The target is a putative orphan protein from Pseudoalteromonas tunicata, possibly a single domain of it: MDRRTLLKKIVLFDKPEEAFCELGNFARLSKEDALLVDKNILCDVLTLYLNQQITDEDLKDWAAFVECNDEINCTLIEDFIFALANNEMIGGINSNSIVLMLTLCK

The starting design is a 90-residue minibinder: SEEERRRRNKKIEEKLDKLEEKIEAGEITEEDIKELLELVEEVTDTEQAAKNVKEAIEEFRASGGKSLSKETRHKLEVVARYLKLLVRHQ

Predicted starting complex, target first:
């Protein structure tokens, strides 16, 4: 288990509390080694929302976390991250808007 | 046709890029905000986006056509970037 794997578990909501507790055991990632959060990960997380495994607030907090974490590279999906983090100003996170985002990820 | 749609979307994206620059510079005019409203209504059915832009027009007029609050400029930026997301990926 390494820090990148723990961070990926957090990003994918895979027992995130356990992974978060273990992060301190490993040195921080350099910018070159940052976790890439791409369209595949985004689609997985959006699907968790549609399957009711996470809430709209969880998805907003996820977007804020991904955007602000120096160990995460979200440049490939930055427009999606920005929309999710600011979702209230554009109609909120709901089934219709998230289905639309999945269509746009293609 | 698909080519016509792509050309239209590219023109919309160019207008949005210019609007974003003006928003960031604090140089936006009432006509710019109205243009953004027209783009919202053309690109999406999202009522909240249209509401935010309409409220920005009212705030701008109330200031004597001079300024928008920082919060309102941020809302316009969010709306503009959301429209760009929609047209870039269609």
């Amino acid at each position: 288990m390494d820090r990148r794997t723990l961070l990926k578990k957090i990003v994918l909501f895979d027992k995130p509390e356990e992974a978060f507790c273990e992060l301190g055991n490993f040195a921080r990632l350099s910018k070159e080694d940052a976790l890439l959060v791409d369209k595949n990960i985004l689609c997985d997380v959006l699907t968790l929302y549609l399957n009711q495994q996470i809430t709209d607030e969880d998805l907003k907090d996820w977007a804020a976390f991904v955007e602000c974490n120096d160990e995460i590279n979200c440049t490939l999906i930055e427009d999606f991250i920005f929309a999710l983090a600011n979702n209230e100003m554009i109609g909120g996170i709901n089934s219709n808007s998230i289905v639309l985002m999945l269509t746009l990820c293609k | 046709s698909e080519e016509e749609r792509r050309r239209r979307n590219k023109k919309i994206e160019e207008k949005l890029d210019k609007l974003e620059e003006k928003i960031e510079a604090g140089e936006i005019t009432e006509e710019d905000i109205k243009e953004l409203l027209e783009l919202v209504e053309e690109v999406t059915d999202t009522e909240q986006a249209a509401k935010n832009v309409k409220e920005a027009i009212e705030e701008f007029r109330a200031s004597g056509g001079k300024s928008l609050s920082k919060e309102t400029r941020h809302k316009l930026e969010v709306v503009a970037r959301y429209l760009k997301l929609l047209v870039r990926h269609q």

The binder's fourth helix lies across a mostly helical patch of the target that includes acidic Asp79, polar Asn86 and hydrophobic Phe80, Phe82, Met89, Ile90 and Leu104. Its third helix and the preceding loop meet the target around Met89 to Gly91. All structures and binding effects here are computed; none is measured.

The first variant makes two mutations in the binder's fourth helix, His74Tyr and Leu85Met. His74 hydrogen-bonds to target Asn86 and touches Met89, while Leu85 rests on target Asp79 and Phe80. Would it bind more weakly than the starting design, or more strongly? More strongly, the prediction says, and it becomes the current lead. Tyr74 keeps the hydrogen bond and adds target Phe82, and Met85 reaches target Met101. Binder Leu86 now meets target Leu100, and binder His89 bonds to target Asp79, although binder Arg81 loses its salt bridge there. Fuller coverage of hydrophobic surface probably helps, but neither mutation can claim sole credit.

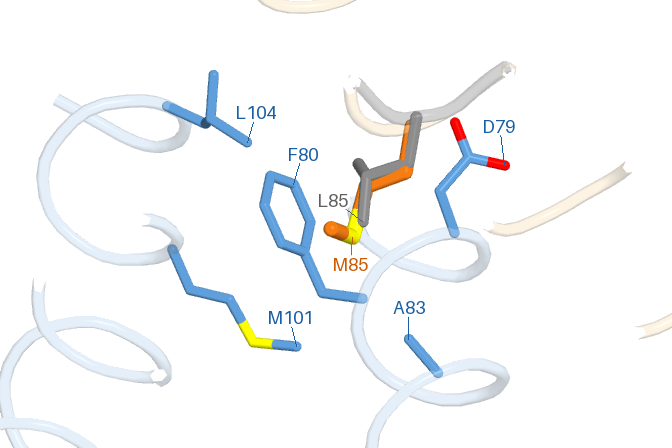
Leu85Met beside target Asp79, Phe80 and Met101, with the old side chain gray, the new one orange and target residues blue. In every panel, a dashed line is a polar contact in that particular model; some don't hold up in repeat predictions, and the text doesn't count them.

Glu77Asp and Gln90Leu change a fourth-helix residue that grazes target Phe82 and the binder's last residue, which grazes target Leu104. Where does this variant stand against the current lead? Far behind in predicted binding. Leu90 settles against Leu104, but the binder's Leu86 contact and His89 hydrogen bond vanish. Aspartate's poor fit to helices may contribute.

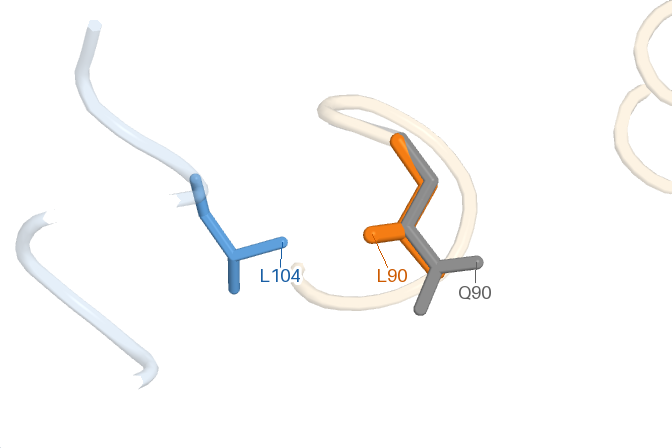
Gln90Leu beside target Leu104.

Arg81Glu and Arg88Lys replace two binder arginines, the first lying on target Phe82, the second forming a salt bridge with target Asp79. What does this do to binding? It is predicted to weaken it greatly. Lys88 keeps the bridge, but Glu81 puts negative charge near Asp79, a likely source of repulsion. Binder Asn52 also loses its hydrogen bond to the target's Met89 backbone.

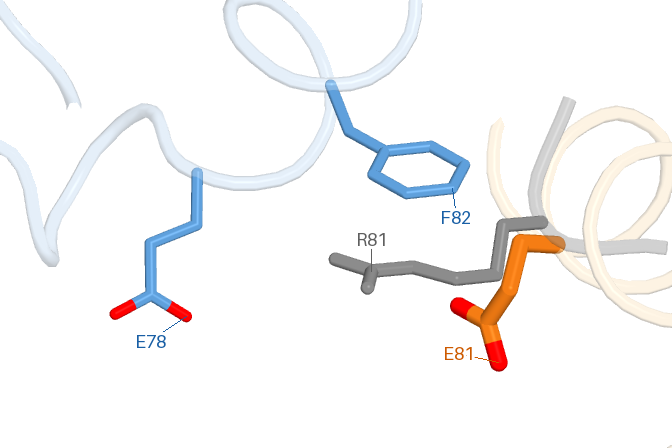
Arg81Glu with target Glu78 and Phe82.

Gln48Leu alters a third-helix residue touching target Met89, Ile90 and Gly91, and Met85Ile alters the one on target Asp79, Phe80 and Met101. Would you expect these to help the binder engage? No, they should hinder it severely, and no reliable binding arrangement emerges. Isoleucine, branched near the backbone, may fit poorly where flexible methionine does, though there are no contacts to check this against.

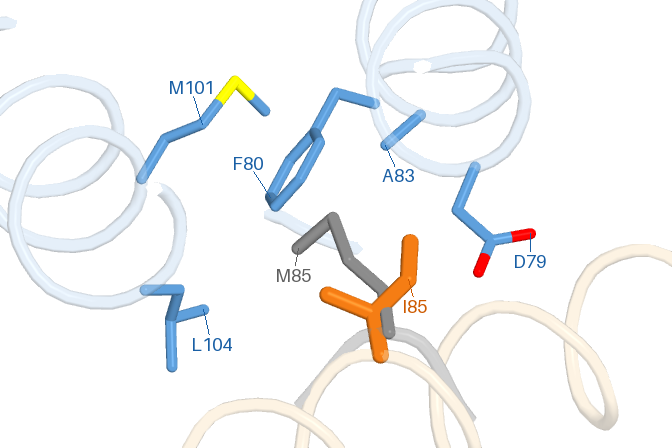
Met85Ile with target Asp79, Phe80 and Met101.

Suppose someone swapped in Gln48Glu and Arg81Lys, where the old residues touch target Met89 to Gly91 and target Phe82, respectively. Would that be an upgrade? No, a predicted downgrade. Lys81 gains a salt bridge with target Glu78, while Glu48 loses touch with Gly91. Placing a charge against the target's hydrophobic surface may cost more than an exposed salt bridge returns.

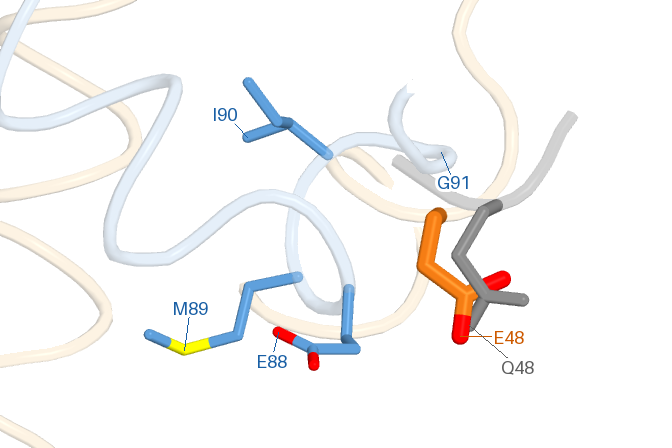
Gln48Glu with target Glu88, Met89, Ile90 and Gly91.

Arg88Leu and His89Tyr replace two binder partners of target Asp79: Arg88 forms the salt bridge, and His89 hydrogen-bonds to it while touching target Phe80 and Leu104. Would binding be weaker or stronger? Much weaker, most likely. Tyr89 keeps those contacts and adds target Lys39, but Leu88 hardly reaches Asp79. Losing that charge pair is a plausible cause, even though binder Arg81 resumes its own bridge to Asp79.

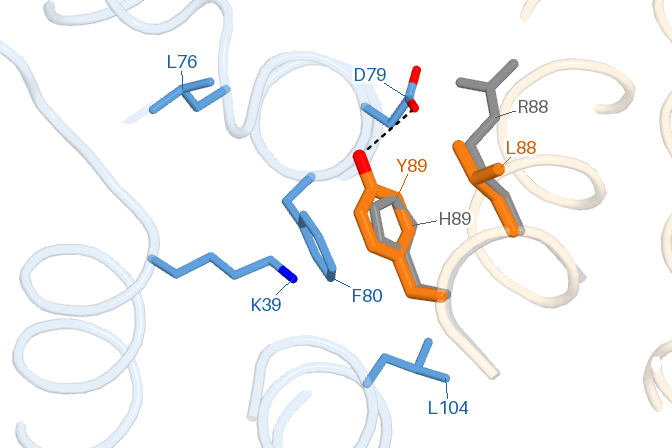
Arg88Leu and His89Tyr with target Lys39, Asp79, Phe80 and Leu104.

Glu77Ile and Gln90Asn return to the binder residues that skim target Phe82 and Leu104. Where does this pair leave the design? Ahead in predicted binding, so it becomes the current lead. Ile77 now lies against Phe82, and Asn90 against Leu104. A hydrocarbon side chain plausibly suits an aromatic ring better than a carboxylate does. Contact with Leu104 is unlikely to be the whole explanation, since Leu90 made it too.

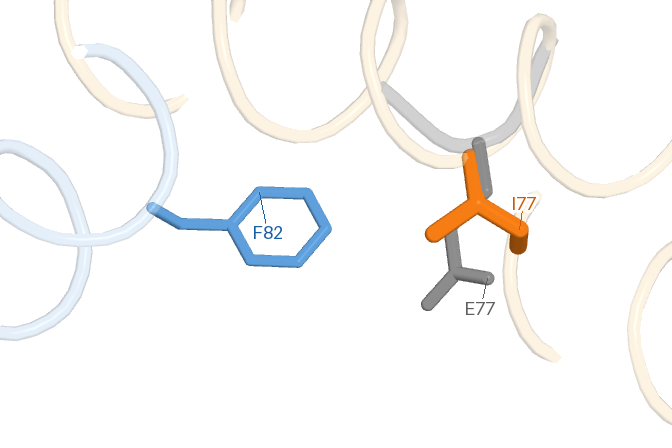
Glu77Ile beside target Phe82.

Met85Val shortens the side chain on target Asp79, Phe80 and Met101, while Asn90Tyr enlarges the one on target Leu104. What happens to binding? The model has it weakening sharply. The binder adopts a different position, with Val85 on target Asp61 and Tyr90 on target Phe20. Valine may be too short to anchor the helix at the original site, or tyrosine may favor another surface.

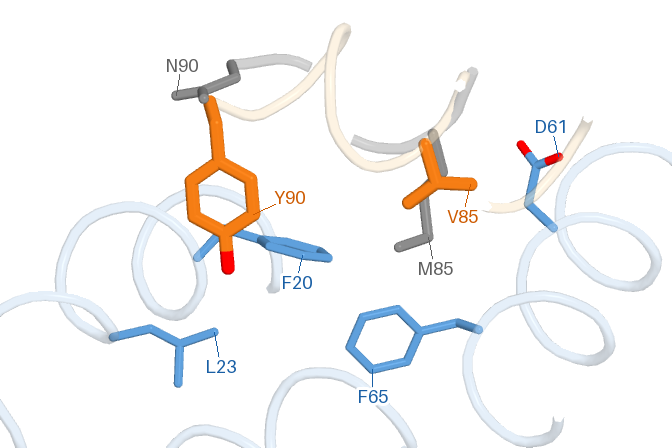
Met85Val and Asn90Tyr, with the two binders superimposed, near target Phe20, Leu23, Asp61 and Phe65.

Val78Gln changes a fourth-helix residue nestled among target Phe82, Asn86 and Met89. With it comes His89Tyr, where the histidine now hydrogen-bonds to target Lys39 as well as Asp79. Should these help engagement? No, they are expected to hinder it badly. Gln78 retains only Phe82, Tyr89 lacks the Lys39 bond, and the binder's Thr46 and Gln48 leave target Ile90. A longer, polar side chain probably suits valine's snug spot poorly.

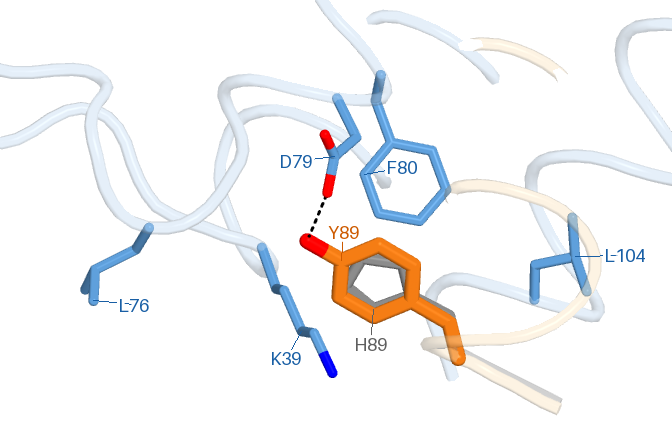
His89Tyr with target Lys39, Asp79, Phe80 and Leu104.

Suppose Tyr74His restored the binder's original histidine, and Lys75Ser shortened its neighbor. Tyr74 touches target Phe82, Asn86 and Met89, and Lys75 leans on Met89. Is that an upgrade? No, the prediction is a downgrade. His74 still hydrogen-bonds to Asn86 but misses Phe82, and Ser75 scarcely reaches Met89. Both leave hydrophobic surface less covered, which likely explains the decline.

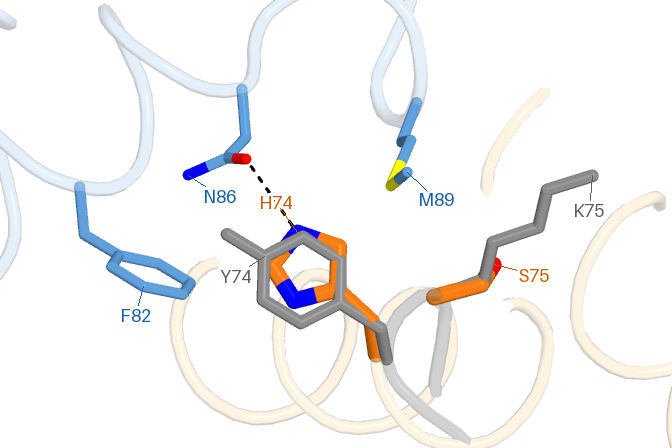
Tyr74His and Lys75Ser with target Phe82, Asn86 and Met89.

Thr46Val, in the loop before the third helix, and Tyr82Leu, in the fourth helix, both change binder residues resting on target Ile90. Weaker binding, or stronger? Far weaker, by prediction, with no dependable placement of the binder. Leucine may not fill the ring's space, or the loop may need a polar group at position 46; the two effects cannot be separated.

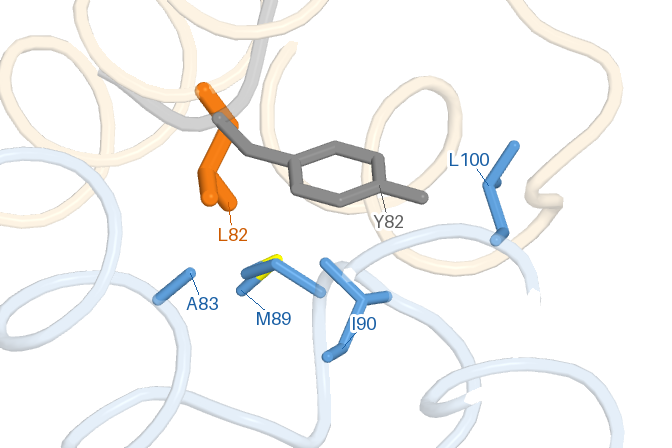
Tyr82Leu with target Ala83, Met89, Ile90 and Leu100.

Glu41Arg reverses a charge in the binder's second helix, which has no stable target contact there, and Thr46Asn revisits the loop residue on target Ile90. How does this variant compare? It is predicted to be ahead, and becomes the current lead. Asn46 hydrogen-bonds to the Ile90 backbone, plausibly securing this edge, although binder Gln48 lets go of target Met89. Arg41 also makes no lasting contact, but could contribute indirectly.

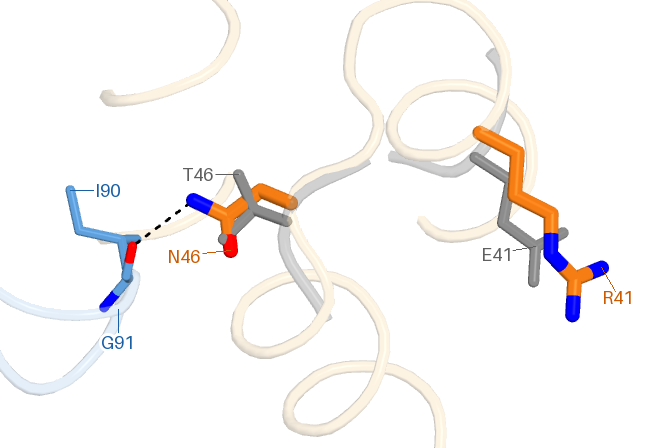
Thr46Asn and Glu41Arg, with target Ile90 and Gly91.

Ala49Glu changes a third-helix residue that just brushes target Met89, and Arg81Lys again changes the one on target Phe82. What is the effect on binding? A large predicted loss. Both new residues keep the old contacts, but binder Asn46 loses its hydrogen bond and Gln48 leaves target Ile90 and Gly91. A larger, charged neighbor at position 49 may push that edge away.

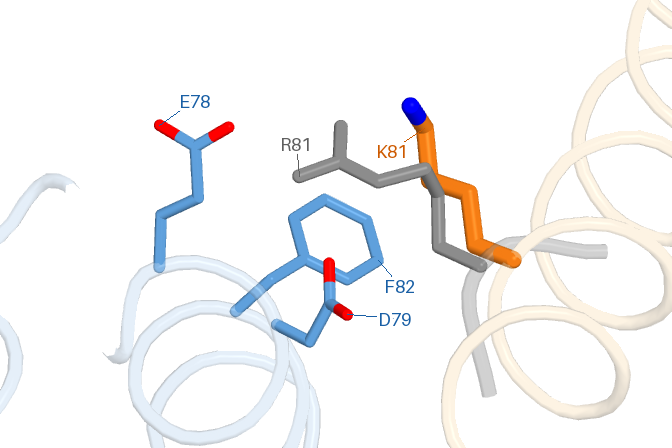
Arg81Lys with target Glu78, Asp79 and Phe82.

Arg81Met and Leu86Phe alter fourth-helix residues lying on target Phe82 and Leu100, respectively. Would you expect them to help? No, the model has them hindering engagement greatly. The binder relocates, placing Met81 on target Phe65 and Cys68 and leaving Phe86 without a consistent partner. The ring may be too bulky for leucine's place, and the lost charge may also matter.

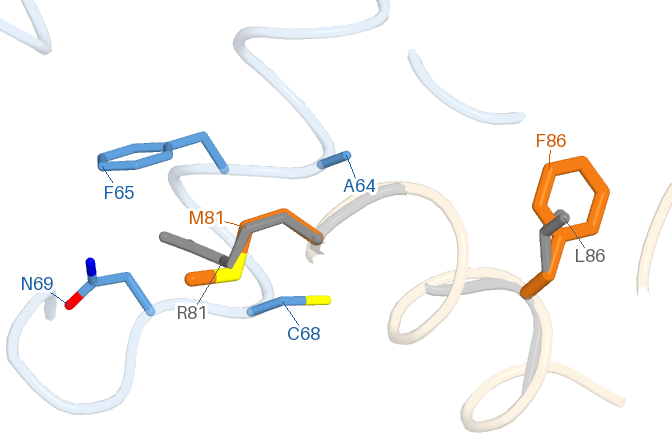
Arg81Met and Leu86Phe, with the two binders superimposed, near target Ala64, Phe65, Cys68 and Asn69.

Suppose Asn46Asp replaced the amide bonded to the target's Ile90 backbone, while Tyr74His replaced the ring on target Phe82, Asn86 and Met89. An upgrade? No, a steep predicted downgrade. Asp46 touches Ile90 without the hydrogen bond, and His74 again misses Phe82. Charged aspartate cannot donate a hydrogen bond as asparagine can, which suggests the loop benefits from a donor.

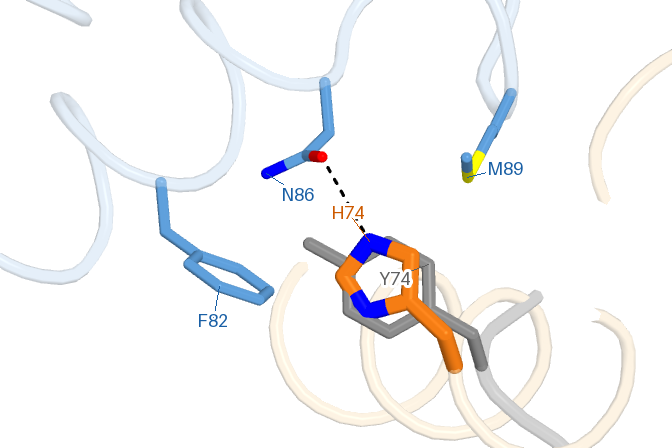
Tyr74His with target Phe82, Asn86 and Met89.

Arg81Met and Arg88Glu replace the binder arginines on target Phe82 and Asp79. Would this variant bind more weakly or more strongly? Far more weakly, in all likelihood, and the model cannot place it with confidence. Two positive charges are removed beside the target's acidic Glu78 and Asp79, and the new glutamate would probably repel Asp79.

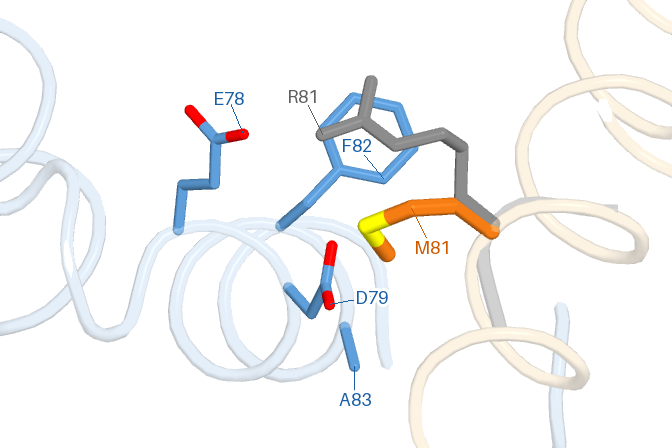
Arg81Met, with the variant superimposed on the current lead, near target Glu78, Asp79, Phe82 and Ala83.

Lys75Arg and Arg81Gln change binder residues that lean on target Met89 and Phe82, respectively. Where does the variant stand? Behind the current lead in predicted binding. Both contacts persist, so they do not explain the drop. Arginine itself may matter at position 81, since variants carrying lysine there also fall behind.

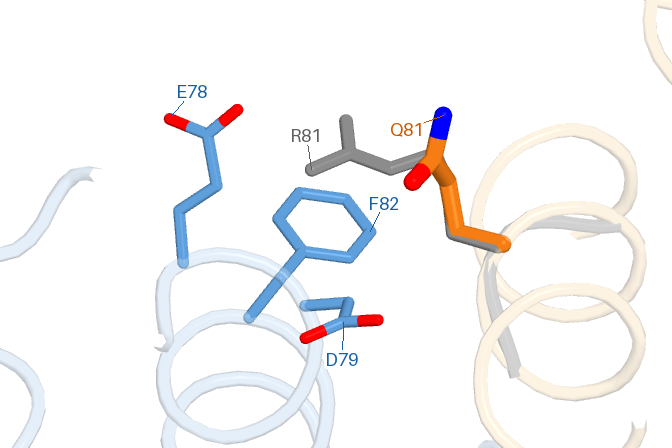
Arg81Gln with target Glu78, Asp79 and Phe82.

Met85Phe changes the binder residue now touching target Asp79, Phe80, Met101 and Leu104, and His89Asn changes the one bonded to target Lys39 and Asp79. What do they do to binding? They are predicted to weaken it greatly. Phe85 adds target Ala83, but Asn89 makes neither hydrogen bond. Farther along the helix, binder Tyr74 and Lys75 lose packing contacts, so the bulky ring may be levering it away.

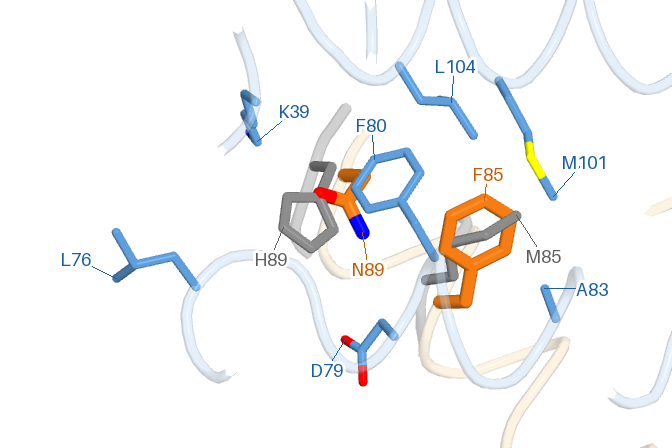
Met85Phe and His89Asn with target Lys39, Asp79, Phe80, Ala83, Met101 and Leu104.

Ile77Val trims a binder residue that by now only brushes target Phe82, and Lys84Glu reverses a fourth-helix charge with no regular target partner. Would you expect these to help? No, predicted engagement is about unchanged, and the current lead stays. Val77 brushes Phe82 likewise and Glu84 finds no partner, so both positions seem peripheral enough to tolerate these changes.

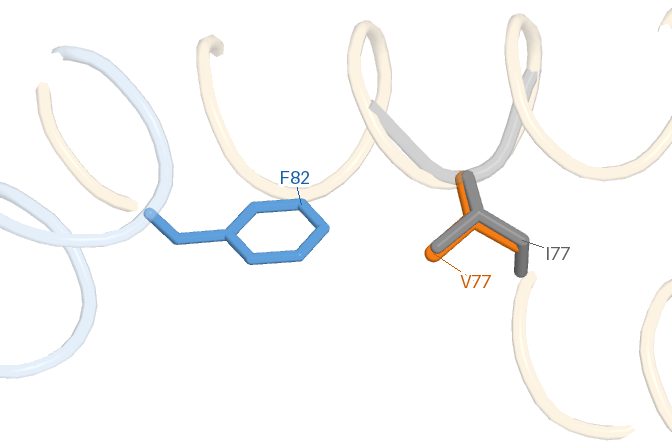
Ile77Val beside target Phe82.

The best design overall carries Glu41Arg, Thr46Asn, His74Tyr, Glu77Ile, Leu85Met and Gln90Asn. It is predicted to bind far better than the starting design, with a confidently modelled interface: SEEERRRRNKKIEEKLDKLEEKIEAGEITEEDIKELLELVREVTDNEQAAKNVKEAIEEFRASGGKSLSKETRYKLIVVARYLKMLVRHN

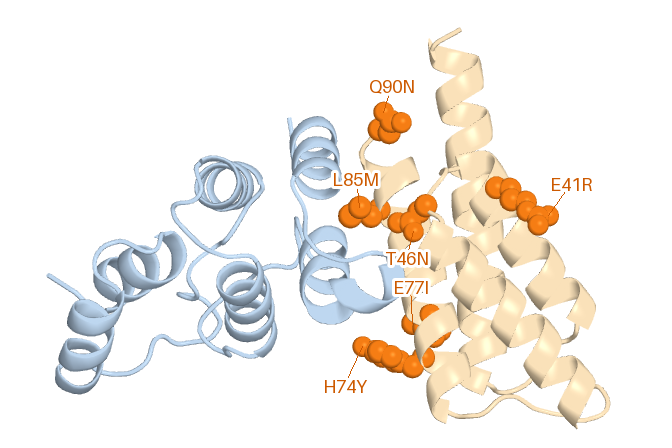
The final complex, with the target pale blue, the binder pale orange and side chains that differ from the start as orange spheres.

The predictions favor a binder helix that fits the target's hydrophobic surface closely. Around target Phe82, Asn86 and Met89, that means a hydrogen-bonding aromatic at binder position 74, compact Val78, long Lys75 and a small hydrophobic residue at 77. Flexible Met85 suits target Phe80, Met101 and Leu104, with binder Leu86 on target Leu100 and Tyr82 on target Ile90.

Polar contacts flank this core. Near the target's acidic Glu78 and Asp79, the predictions favor binder Arg81, the Arg88 salt bridge, and His89 bonded to target Asp79 and Lys39. At the other edge, they favor neutral amides: binder Asn46 and Asn52 bonded to the target backbone, with Gln48 alongside.

They disfavor acidic residues at binder positions 46, 48, 49, 81 and 88, isoleucine, valine or phenylalanine at 85, and bulky hydrophobic residues in place of Asn90. Because mutations always come in pairs here, each preference for a single position remains an inference.